Reading a nanobody interface one replacement at a time

The target is a type II toxin-antitoxin system RelE/ParE family toxin from a Caldilineaceae bacterium.

Target sequence: MFRLAWSKEVLNYLKDNQGLINQLELAFADLRQSSSGLPPYGIVDEGIGADHYIWRIHGHAILIRKGVDHGHPKLWSEAIKPIAPDFFE

Starting nanobody, numbered straight along the chain like the target: EVKLVESGGGLVQPGGSLRLSCAASGSGSNLNDMGWYRQTPGKQRDLVADITIKGHPYYGDSVKGRFTISRDNTKNTVYLQMNSLKPEDTAVYYCYGYRKRGRDYWGQGTQVTVSS

Folding the sequences together gives this model.
Amino acid sequence: MFRLAWSKEVLNYLKDNQGLINQLELAFADLRQSSSGLPPYGIVDEGIGADHYIWRIHGHAILIRKGVDHGHPKLWSEAIKPIAPDFFE
Amino acid sequence: EVKLVESGGGLVQPGGSLRLSCAASGSGSNLNDMGWYRQTPGKQRDLVADITIKGHPYYGDSVKGRFTISRDNTKNTVYLQMNSLKPEDTAVYYCYGYRKRGRDYWGQGTQVTVSS
Repeated sequence: MFRLAWSKEVLNYLKDNQGLINQLELAFADLRQSSSGLPPYGIVDEGIGADHYIWRIHGHAILIRKGVDHGHPKLWSEAIKPIAPDFFE
Repeated sequence: EVKLVESGGGLVQPGGSLRLSCAASGSGSNLNDMGWYRQTPGKQRDLVADITIKGHPYYGDSVKGRFTISRDNTKNTVYLQMNSLKPEDTAVYYCYGYRKRGRDYWGQGTQVTVSS
């Protein structure tokens, strides 16, 4: 099971959106239990680097770093932003 | 390609209810996440609700407690039960969904009008 860290930027973004916090906690619980350290659902974009991916979930893009910290598997939530949908008109 | 088709929109009085449906069809129509955005004229699309393939829902603050999203994975269909409708809920509602590897799919929209 992966340990998880949240950057200050992610925590600050989330502090005013308790509904999102609640759902992201459920989603990260599933992520931490994954064997690969990759999400079981949502969209995963692995093309941004060897140890990073972007997880798109609940209208947000989350930058995740996967690695090892003091010999233990760890995931870092480094950034989060809302996804702006394309306008059509 | 995946096609999303909405149904269930219409005109209702304040306090009324509507149920929207969105069926995904076509090759690869088993989408990971599905949900609803809405748009009023001159504004950006707002996330109304979405639901993961594991059934974990998320709601925008303005609809939480009034709307319920659900999905039937055997039919590749997402539902939005809208209760206690307000005039502020008047919008075009767009079904959306996406596959694990990065393409968004959008329906053509269904009008919901809440007016006396």

The structures and the outcomes described here all come from a structure prediction model; no assay has measured any of this binding.

Take Tyr58 of the binder, in CDR2. It hydrogen-bonds to the target's Asn17 and lies against Gly19, Leu20, Gln23 and His58 of the target. The first replacement is Tyr58Arg, which exchanges a flat aromatic ring for a long, positively charged chain. How does the mutant compare with the starting design?

Prediction: the mutant ranks far worse, so the starting design remains the best design so far. The model finds no dependable placement for it, so there are no new contacts to read. A likely reason is that arginine cannot replace the aromatic surface that tyrosine offers this patch.

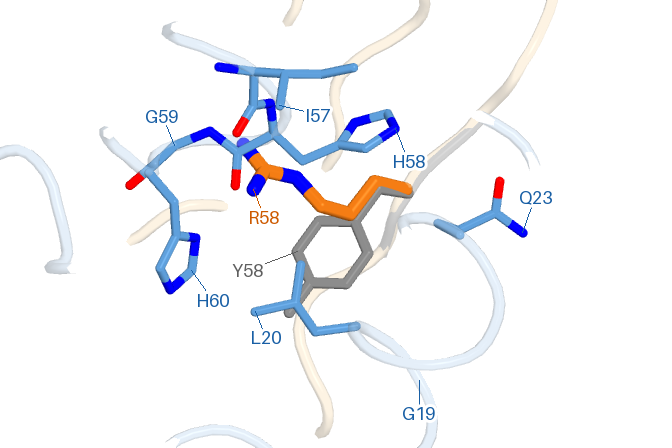
Tyr58Arg laid onto the earlier design's pose, with the old side chain in gray, the new one in orange and target residues Gly19, Leu20, Gln23, Ile57, His58, Gly59 and His60 in blue. Only one of the repeated predictions is pictured each time, with dashes for its possible hydrogen bonds; the description keeps to bonds found in a majority of the models.

Thr52 is also in CDR2, where its small side chain rests against the target's Tyr41. Thr52Leu removes a hydroxyl group and adds a larger, fully nonpolar side chain. What does that do to the starting design?

Prediction: the replacement is tolerated, ranking about level with the best design so far, which stays unchanged. Leu52 still meets Tyr41 and now also reaches the target's Ile57 and His58. The extra contact brings no clear predicted gain, and the contacts alone do not say why.

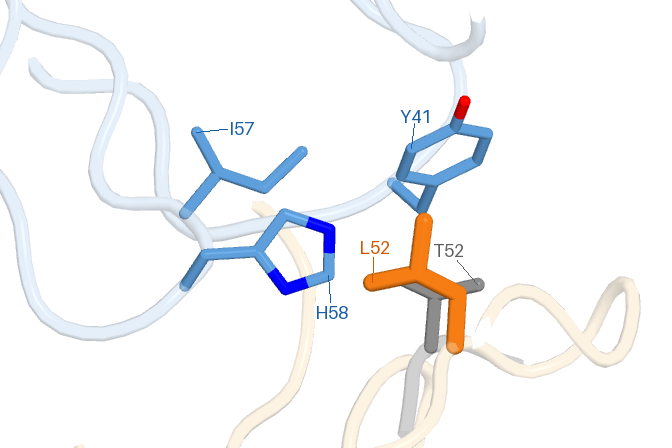
Close-up of Thr52Leu with target residues Tyr41, Ile57 and His58.

Back at Tyr58, with its hydrogen bond to the target's Asn17 and its broad contact with Gly19, Leu20, Gln23 and His58, consider Tyr58Ser. Serine keeps a hydroxyl group but loses the ring. Is the hydroxyl enough?

Prediction: this mutant scores far below the best design so far and is not carried forward. Once more the model offers no trustworthy pose. The probable reason is lost size: serine is polar, but too small to cover the surface that the tyrosine ring covers.

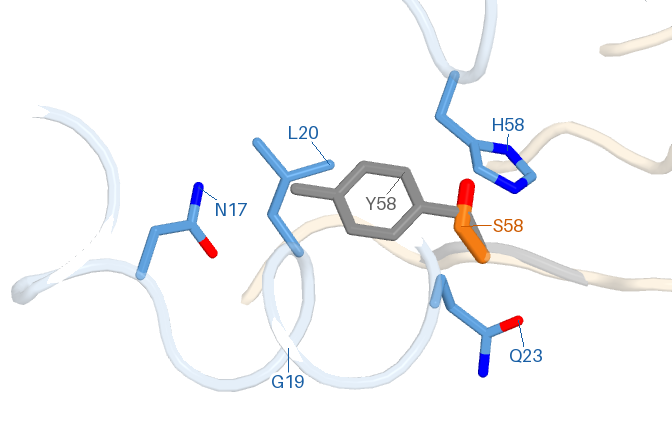
Tyr58Ser laid onto the earlier design's pose, with target residues Asn17, Gly19, Leu20, Gln23 and His58.

Lys100 sits in CDR3, making only marginal contact with the target's Gly42, Ile43 and Val44. Lys100Ile replaces a flexible, positively charged side chain with a branched, nonpolar one. Where does this mutant rank?

Prediction: about even with the best design so far, which is kept. Ile100 now leans on the target's Tyr41, and elsewhere the binder's His56 comes to rest on the target's Leu26. Since lysine had little contact to lose, a small effect is plausible, though the new contacts might have suggested more.

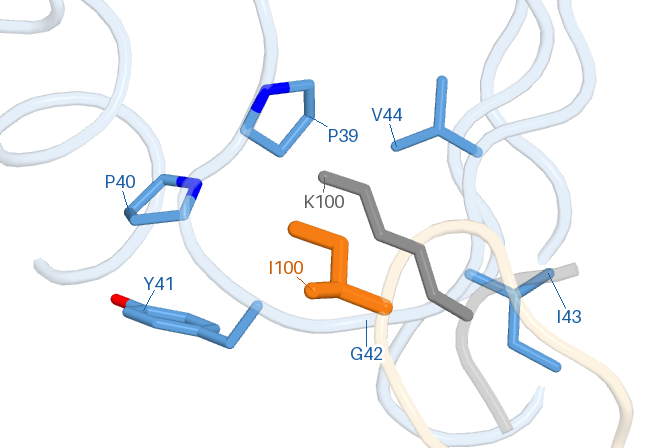
Close-up of Lys100Ile with target residues Pro39, Pro40, Tyr41, Gly42, Ile43 and Val44.

Asp33, in CDR1, comes only loosely near the target's Tyr41, Gly42 and Arg56. Asp33Phe trades a small, negatively charged side chain for a large aromatic one. Does the starting design gain or lose?

Prediction: the replacement is computed to be favorable, and the mutant becomes the best design so far. Phe33 settles against the target's Gly42 and Ile57. Nearby, the binder's Asn32 now hydrogen-bonds to the backbone of Pro40 and touches Tyr41, while Lys54 shifts its packing from Tyr41 to Asp30 and Trp106 leaves Pro85. The gain probably owes something to nonpolar contact between Phe33 and Ile57, but the surrounding shifts may share in it.

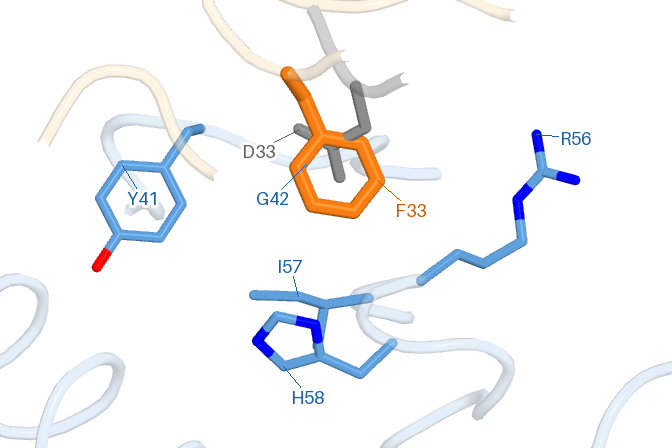
Close-up of Asp33Phe with target residues Tyr41, Gly42, Arg56, Ile57 and His58.

With Phe33 in place, Tyr58 still covers the target's Gly19, Leu20, Gln23 and His58. Tyr58Trp keeps an aromatic side chain there but makes it bulkier and removes the hydroxyl. Is one aromatic residue as good as another?

Prediction: the mutant ranks worse, and the Phe33 design stays in front. Trp58 keeps Gly19, Leu20 and His58, and hydrogen-bonds to the backbone of His58, but its packing on Gln23 is gone. The binder's Leu47 also loses its contact with His58. Tryptophan's larger size may fit this patch less well than tyrosine.

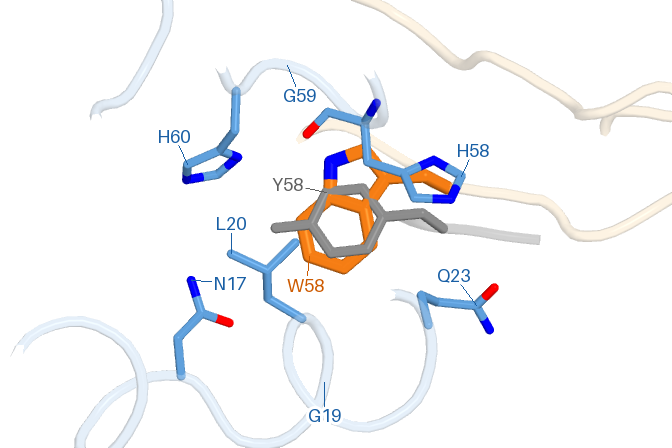
Close-up of Tyr58Trp with target residues Asn17, Gly19, Leu20, Gln23, His58, Gly59 and His60.

Tyr98 is in CDR3. It hydrogen-bonds to the backbone of the target's Gly42 and packs against Gly42 and Ile43. Tyr98Lys puts a flexible, charged chain where the aromatic ring was. How much does the best design so far depend on that ring?

Prediction: not much, since the replacement is tolerated and the ranking barely moves. The best design so far keeps its tyrosine. Lys98 still touches Ile43 but no longer engages Gly42, while the binder's Tyr96 picks up contact with the target's Phe88. That new contact may offset part of the loss.

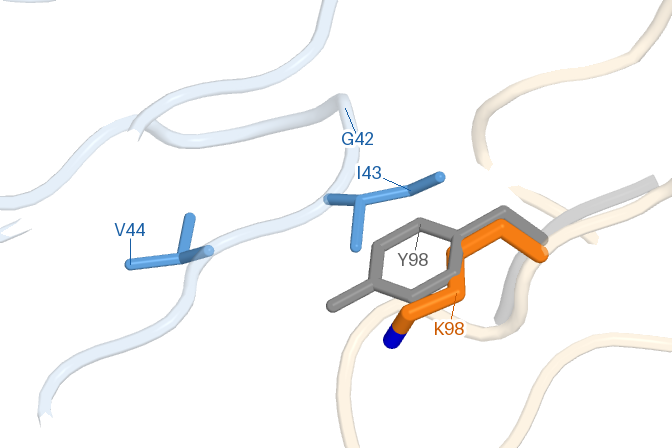
Close-up of Tyr98Lys with target residues Gly42, Ile43 and Val44.

Asp50, in CDR2, hydrogen-bonds to the target's His58 and packs on it. Asp50Asn is nearly the same size and still polar, but it has no negative charge. Can asparagine stand in?

Prediction: the replacement is severely damaging, and the aspartate is kept. No reliable pose emerges for the mutant. Because size and polarity change so little, the missing negative charge beside His58 is a reasonable suspect.

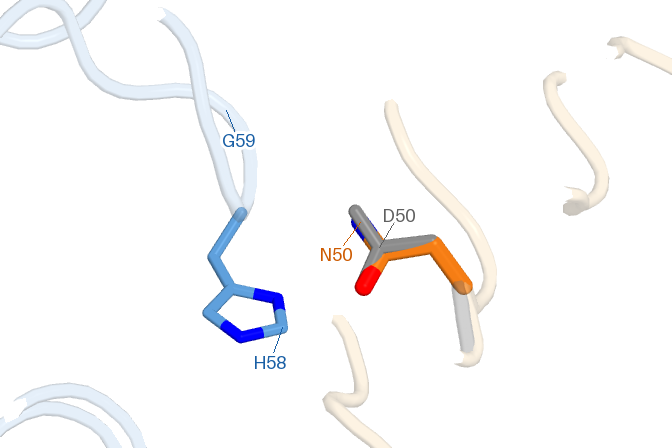
Asp50Asn laid onto the earlier design's pose, with target residues His58 and Gly59.

At the same position, Asp50Pro removes both the charge and the polar side chain that meets the target's His58, and introduces a rigid ring. What becomes of the best design so far?

Prediction: the mutant ranks far worse and is set aside. The model again gives no pose worth interpreting. Proline cannot supply the side-chain hydrogen bond that aspartate makes to His58, which is probably part of the cost.

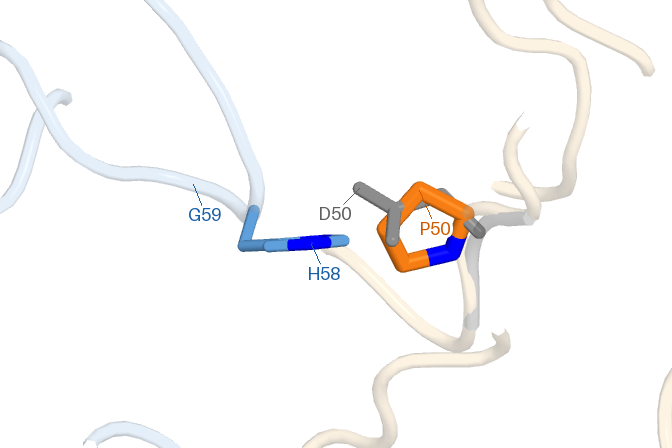
Asp50Pro laid onto the earlier design's pose, with target residues His58 and Gly59.

Asp50Leu is another replacement for the residue that hydrogen-bonds to and packs on the target's His58. Leucine is somewhat larger than aspartate, uncharged and nonpolar. Could packing alone hold this spot?

Prediction: it scores far below the best design so far, which again stays as it is. There is no settled placement from which to read contacts. The likely reason is that a nonpolar side chain gives His58 neither charge nor a hydrogen bond.

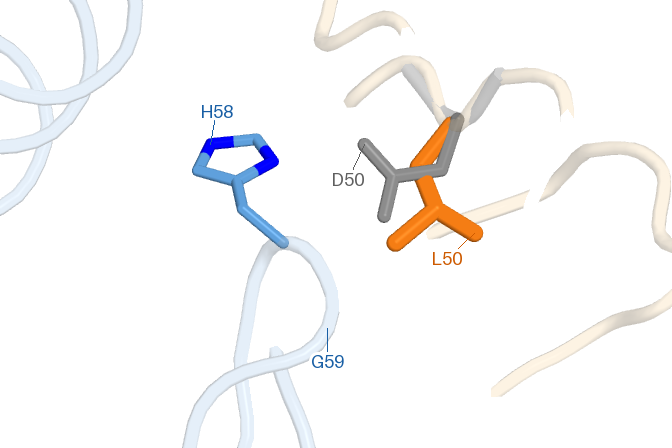
Asp50Leu laid onto the earlier design's pose, with target residues His58 and Gly59.

Asn32, in CDR1, hydrogen-bonds to the backbone of the target's Pro40 and packs on Tyr41. Asn32Leu is similar in size but cannot form hydrogen bonds through its side chain. How does the mutant fare?

Prediction: the replacement is strongly unfavorable, and Asn32 is retained. The model is not sure where the mutant would sit, so its contacts stay unknown. Losing the polar group that meets the target's backbone is the most plausible explanation.

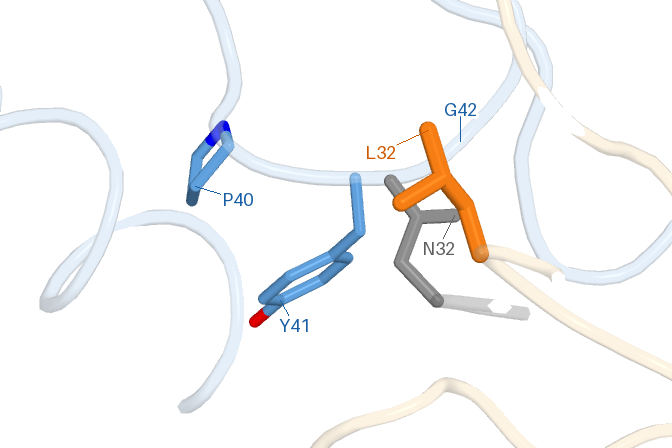
Close-up of Asn32Leu with target residues Pro40, Tyr41 and Gly42.

Tyr96, in CDR3, rests against the target's Ile43. Tyr96Arg exchanges an uncharged aromatic side chain for a positively charged one. What does the best design so far make of the charge?

Prediction: the mutant ranks worse and is not adopted. Arg96 lies close to the target's Arg56, which carries the same charge. Repulsion between the two probably contributes, along with the loss of tyrosine's contact with Ile43.

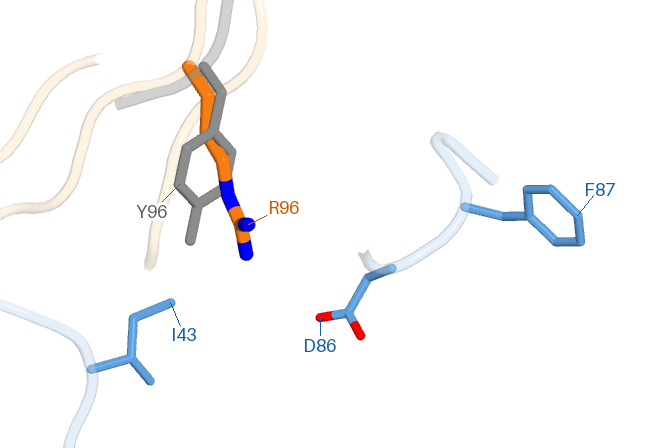
Close-up of Tyr96Arg with target residues Ile43, Asp86 and Phe87.

Tyr98 still hydrogen-bonds to the backbone of the target's Gly42 and packs on Gly42 and Ile43. Tyr98Pro gives up the hydroxyl and the large ring for a compact, rigid, nonpolar residue. Where does this leave the design?

Prediction: it ranks far better, and the mutant carrying both Phe33 and Pro98 is now the best design so far. Pro98 keeps the contact with Ile43, and the binder's Asn32 gains a hydrogen bond to the backbone of Gly42. Proline's rigidity may steady the loop, but these contacts alone do not account for so large a gain.

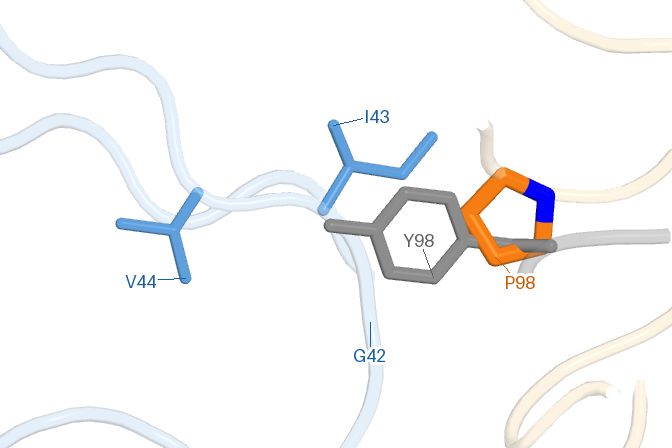
Close-up of Tyr98Pro with target residues Gly42, Ile43 and Val44.

Phe33 packs on the target's Gly42 and Ile57. Phe33Trp keeps the aromatic character, enlarges the side chain and adds a group able to hydrogen-bond. Does more aromatic surface help here?

Prediction: the replacement is severely damaging, and Phe33 stays. Trp33 does touch Gly42, Arg56 and Ile57, and hydrogen-bonds to the backbone of Arg56. The backbone of the binder's Arg99 also hydrogen-bonds to Arg56, and Arg103 meets the target's Glu89. However, Asp50 loses its hydrogen bond to the backbone of His58. The bulkier ring may disturb its surroundings, outweighing the contacts it adds.

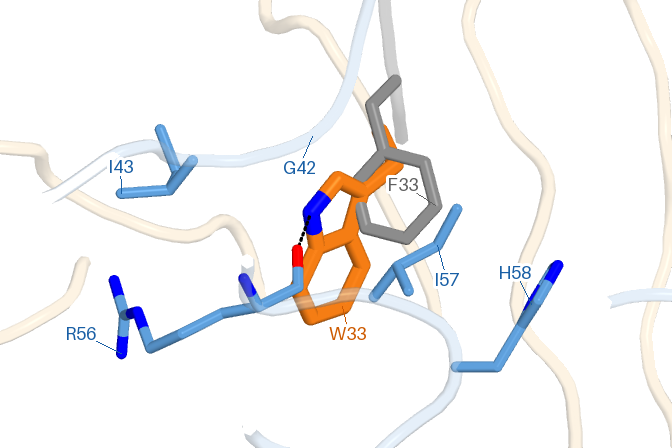
Close-up of Phe33Trp with target residues Gly42, Ile43, Arg56, Ile57 and His58.

Arg101 belongs to CDR3 but has no steady contact with the target. Arg101Gly removes its whole charged side chain. Does the best design so far notice?

Prediction: hardly, as the mutant ranks about the same and the arginine is kept. Gly101 has no steady target contact either, though the binder's Arg103 now packs on the target's Glu89. A side chain that touches nothing has little to lose, which fits the result.

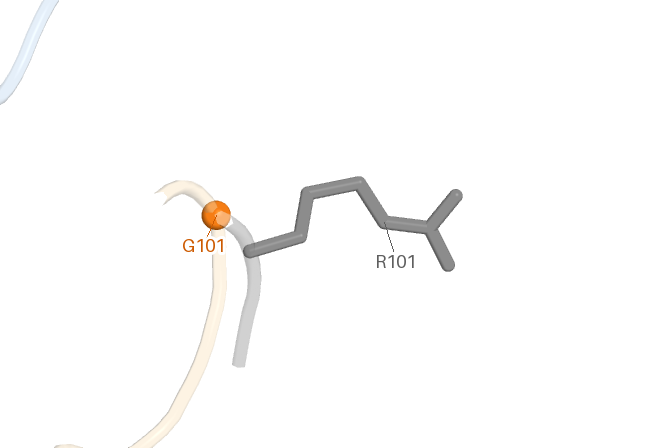
Close-up of Arg101Gly, where no target residue is close enough to be drawn.

In the Phe33 and Pro98 design, Tyr58 hydrogen-bonds to the target's Asn17 and packs on Gly19, Leu20, Gln23 and His58. Tyr58Gly strips the side chain away altogether. What happens without it?

Prediction: the mutant ranks worse, so Tyr58 remains. Gly58 only grazes the target's Gln23 and His58, although the backbone of the neighboring Tyr59 gains a hydrogen bond to Gln23. The loss of tyrosine's broad aromatic contact is the likely cause, and the new hydrogen bond does not make up for it.

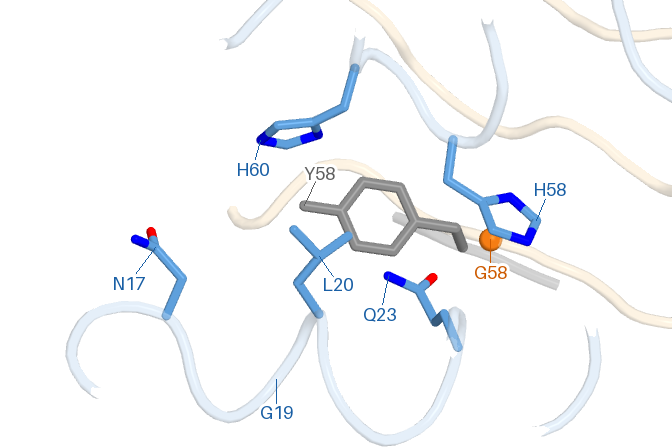
Close-up of Tyr58Gly with target residues Asn17, Gly19, Leu20, Gln23, His58 and His60.

Asp104, near the end of CDR3, forms a salt bridge with the target's Arg56. Asp104Val replaces the negative charge with a compact, branched, nonpolar side chain. Is the salt bridge worth more than what valine offers?

Prediction: the mutant ranks far better and takes over as the best design so far. Val104 packs on the target's Ile43 and Phe87, and the backbone of the binder's Gly102 now hydrogen-bonds to the backbone of Val44. The inference is that nonpolar contact with Ile43 and Phe87 suits this spot better than the salt bridge, perhaps helped by the added backbone bond.

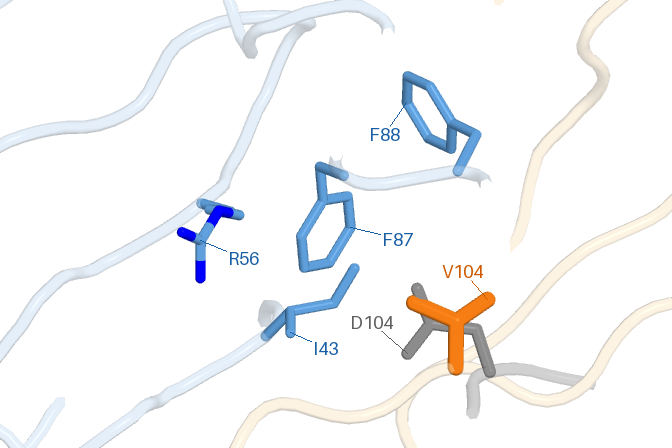
Close-up of Asp104Val with target residues Ile43, Arg56, Phe87 and Phe88.

The best design overall carries Asp33Phe, Tyr98Pro and Asp104Val, and it ranks far better than the starting nanobody.

Best design sequence: EVKLVESGGGLVQPGGSLRLSCAASGSGSNLNFMGWYRQTPGKQRDLVADITIKGHPYYGDSVKGRFTISRDNTKNTVYLQMNSLKPEDTAVYYCYGPRKRGRVYWGQGTQVTVSS

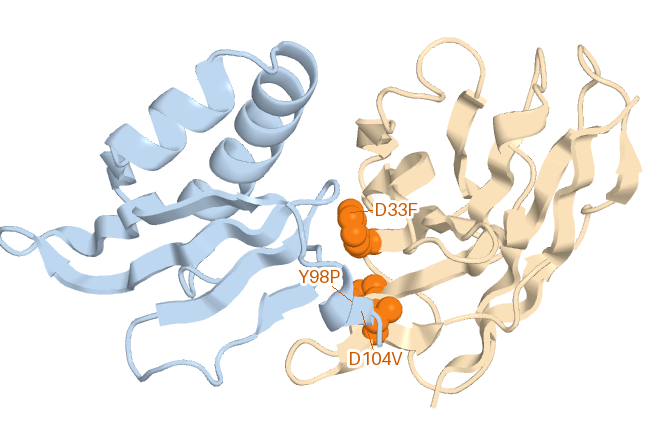
The whole complex, with the target in pale blue, the binder in pale orange and the side chains that differ from the start shown as orange spheres.

What does this target want from a binder? The predictions favor a polar anchor at each of two positions. Position 50 needs aspartate to meet the target's His58; asparagine, proline and leucine all rank far worse there. Position 32 favors asparagine, which hydrogen-bonds to the backbone of Pro40 and Gly42, over leucine.

Position 58 favors tyrosine, whose ring covers Leu20, Gln23 and His58. Arginine, serine, glycine and even tryptophan all rank lower, so neither polarity nor aromaticity alone is enough. Position 33 favors phenylalanine against Gly42 and Ile57, while the larger tryptophan is predicted to be costly.

Around Ile43, the predictions favor uncharged side chains from CDR3: tyrosine at 96, proline at 98 and valine at 104, where valine also reaches Phe87. Lysine at 98 is tolerated, but arginine at 96, close to the target's Arg56, is best avoided. Not every charge needs a partner, though: at 104, nonpolar contact outranks a salt bridge to that same arginine.

Positions 52, 100 and 101 look more forgiving, since the one replacement tried at each changes little. New contacts are therefore no guarantee of a better ranking. These lessons also come from designs that changed along the way, so a replacement tried in one background might behave differently in another.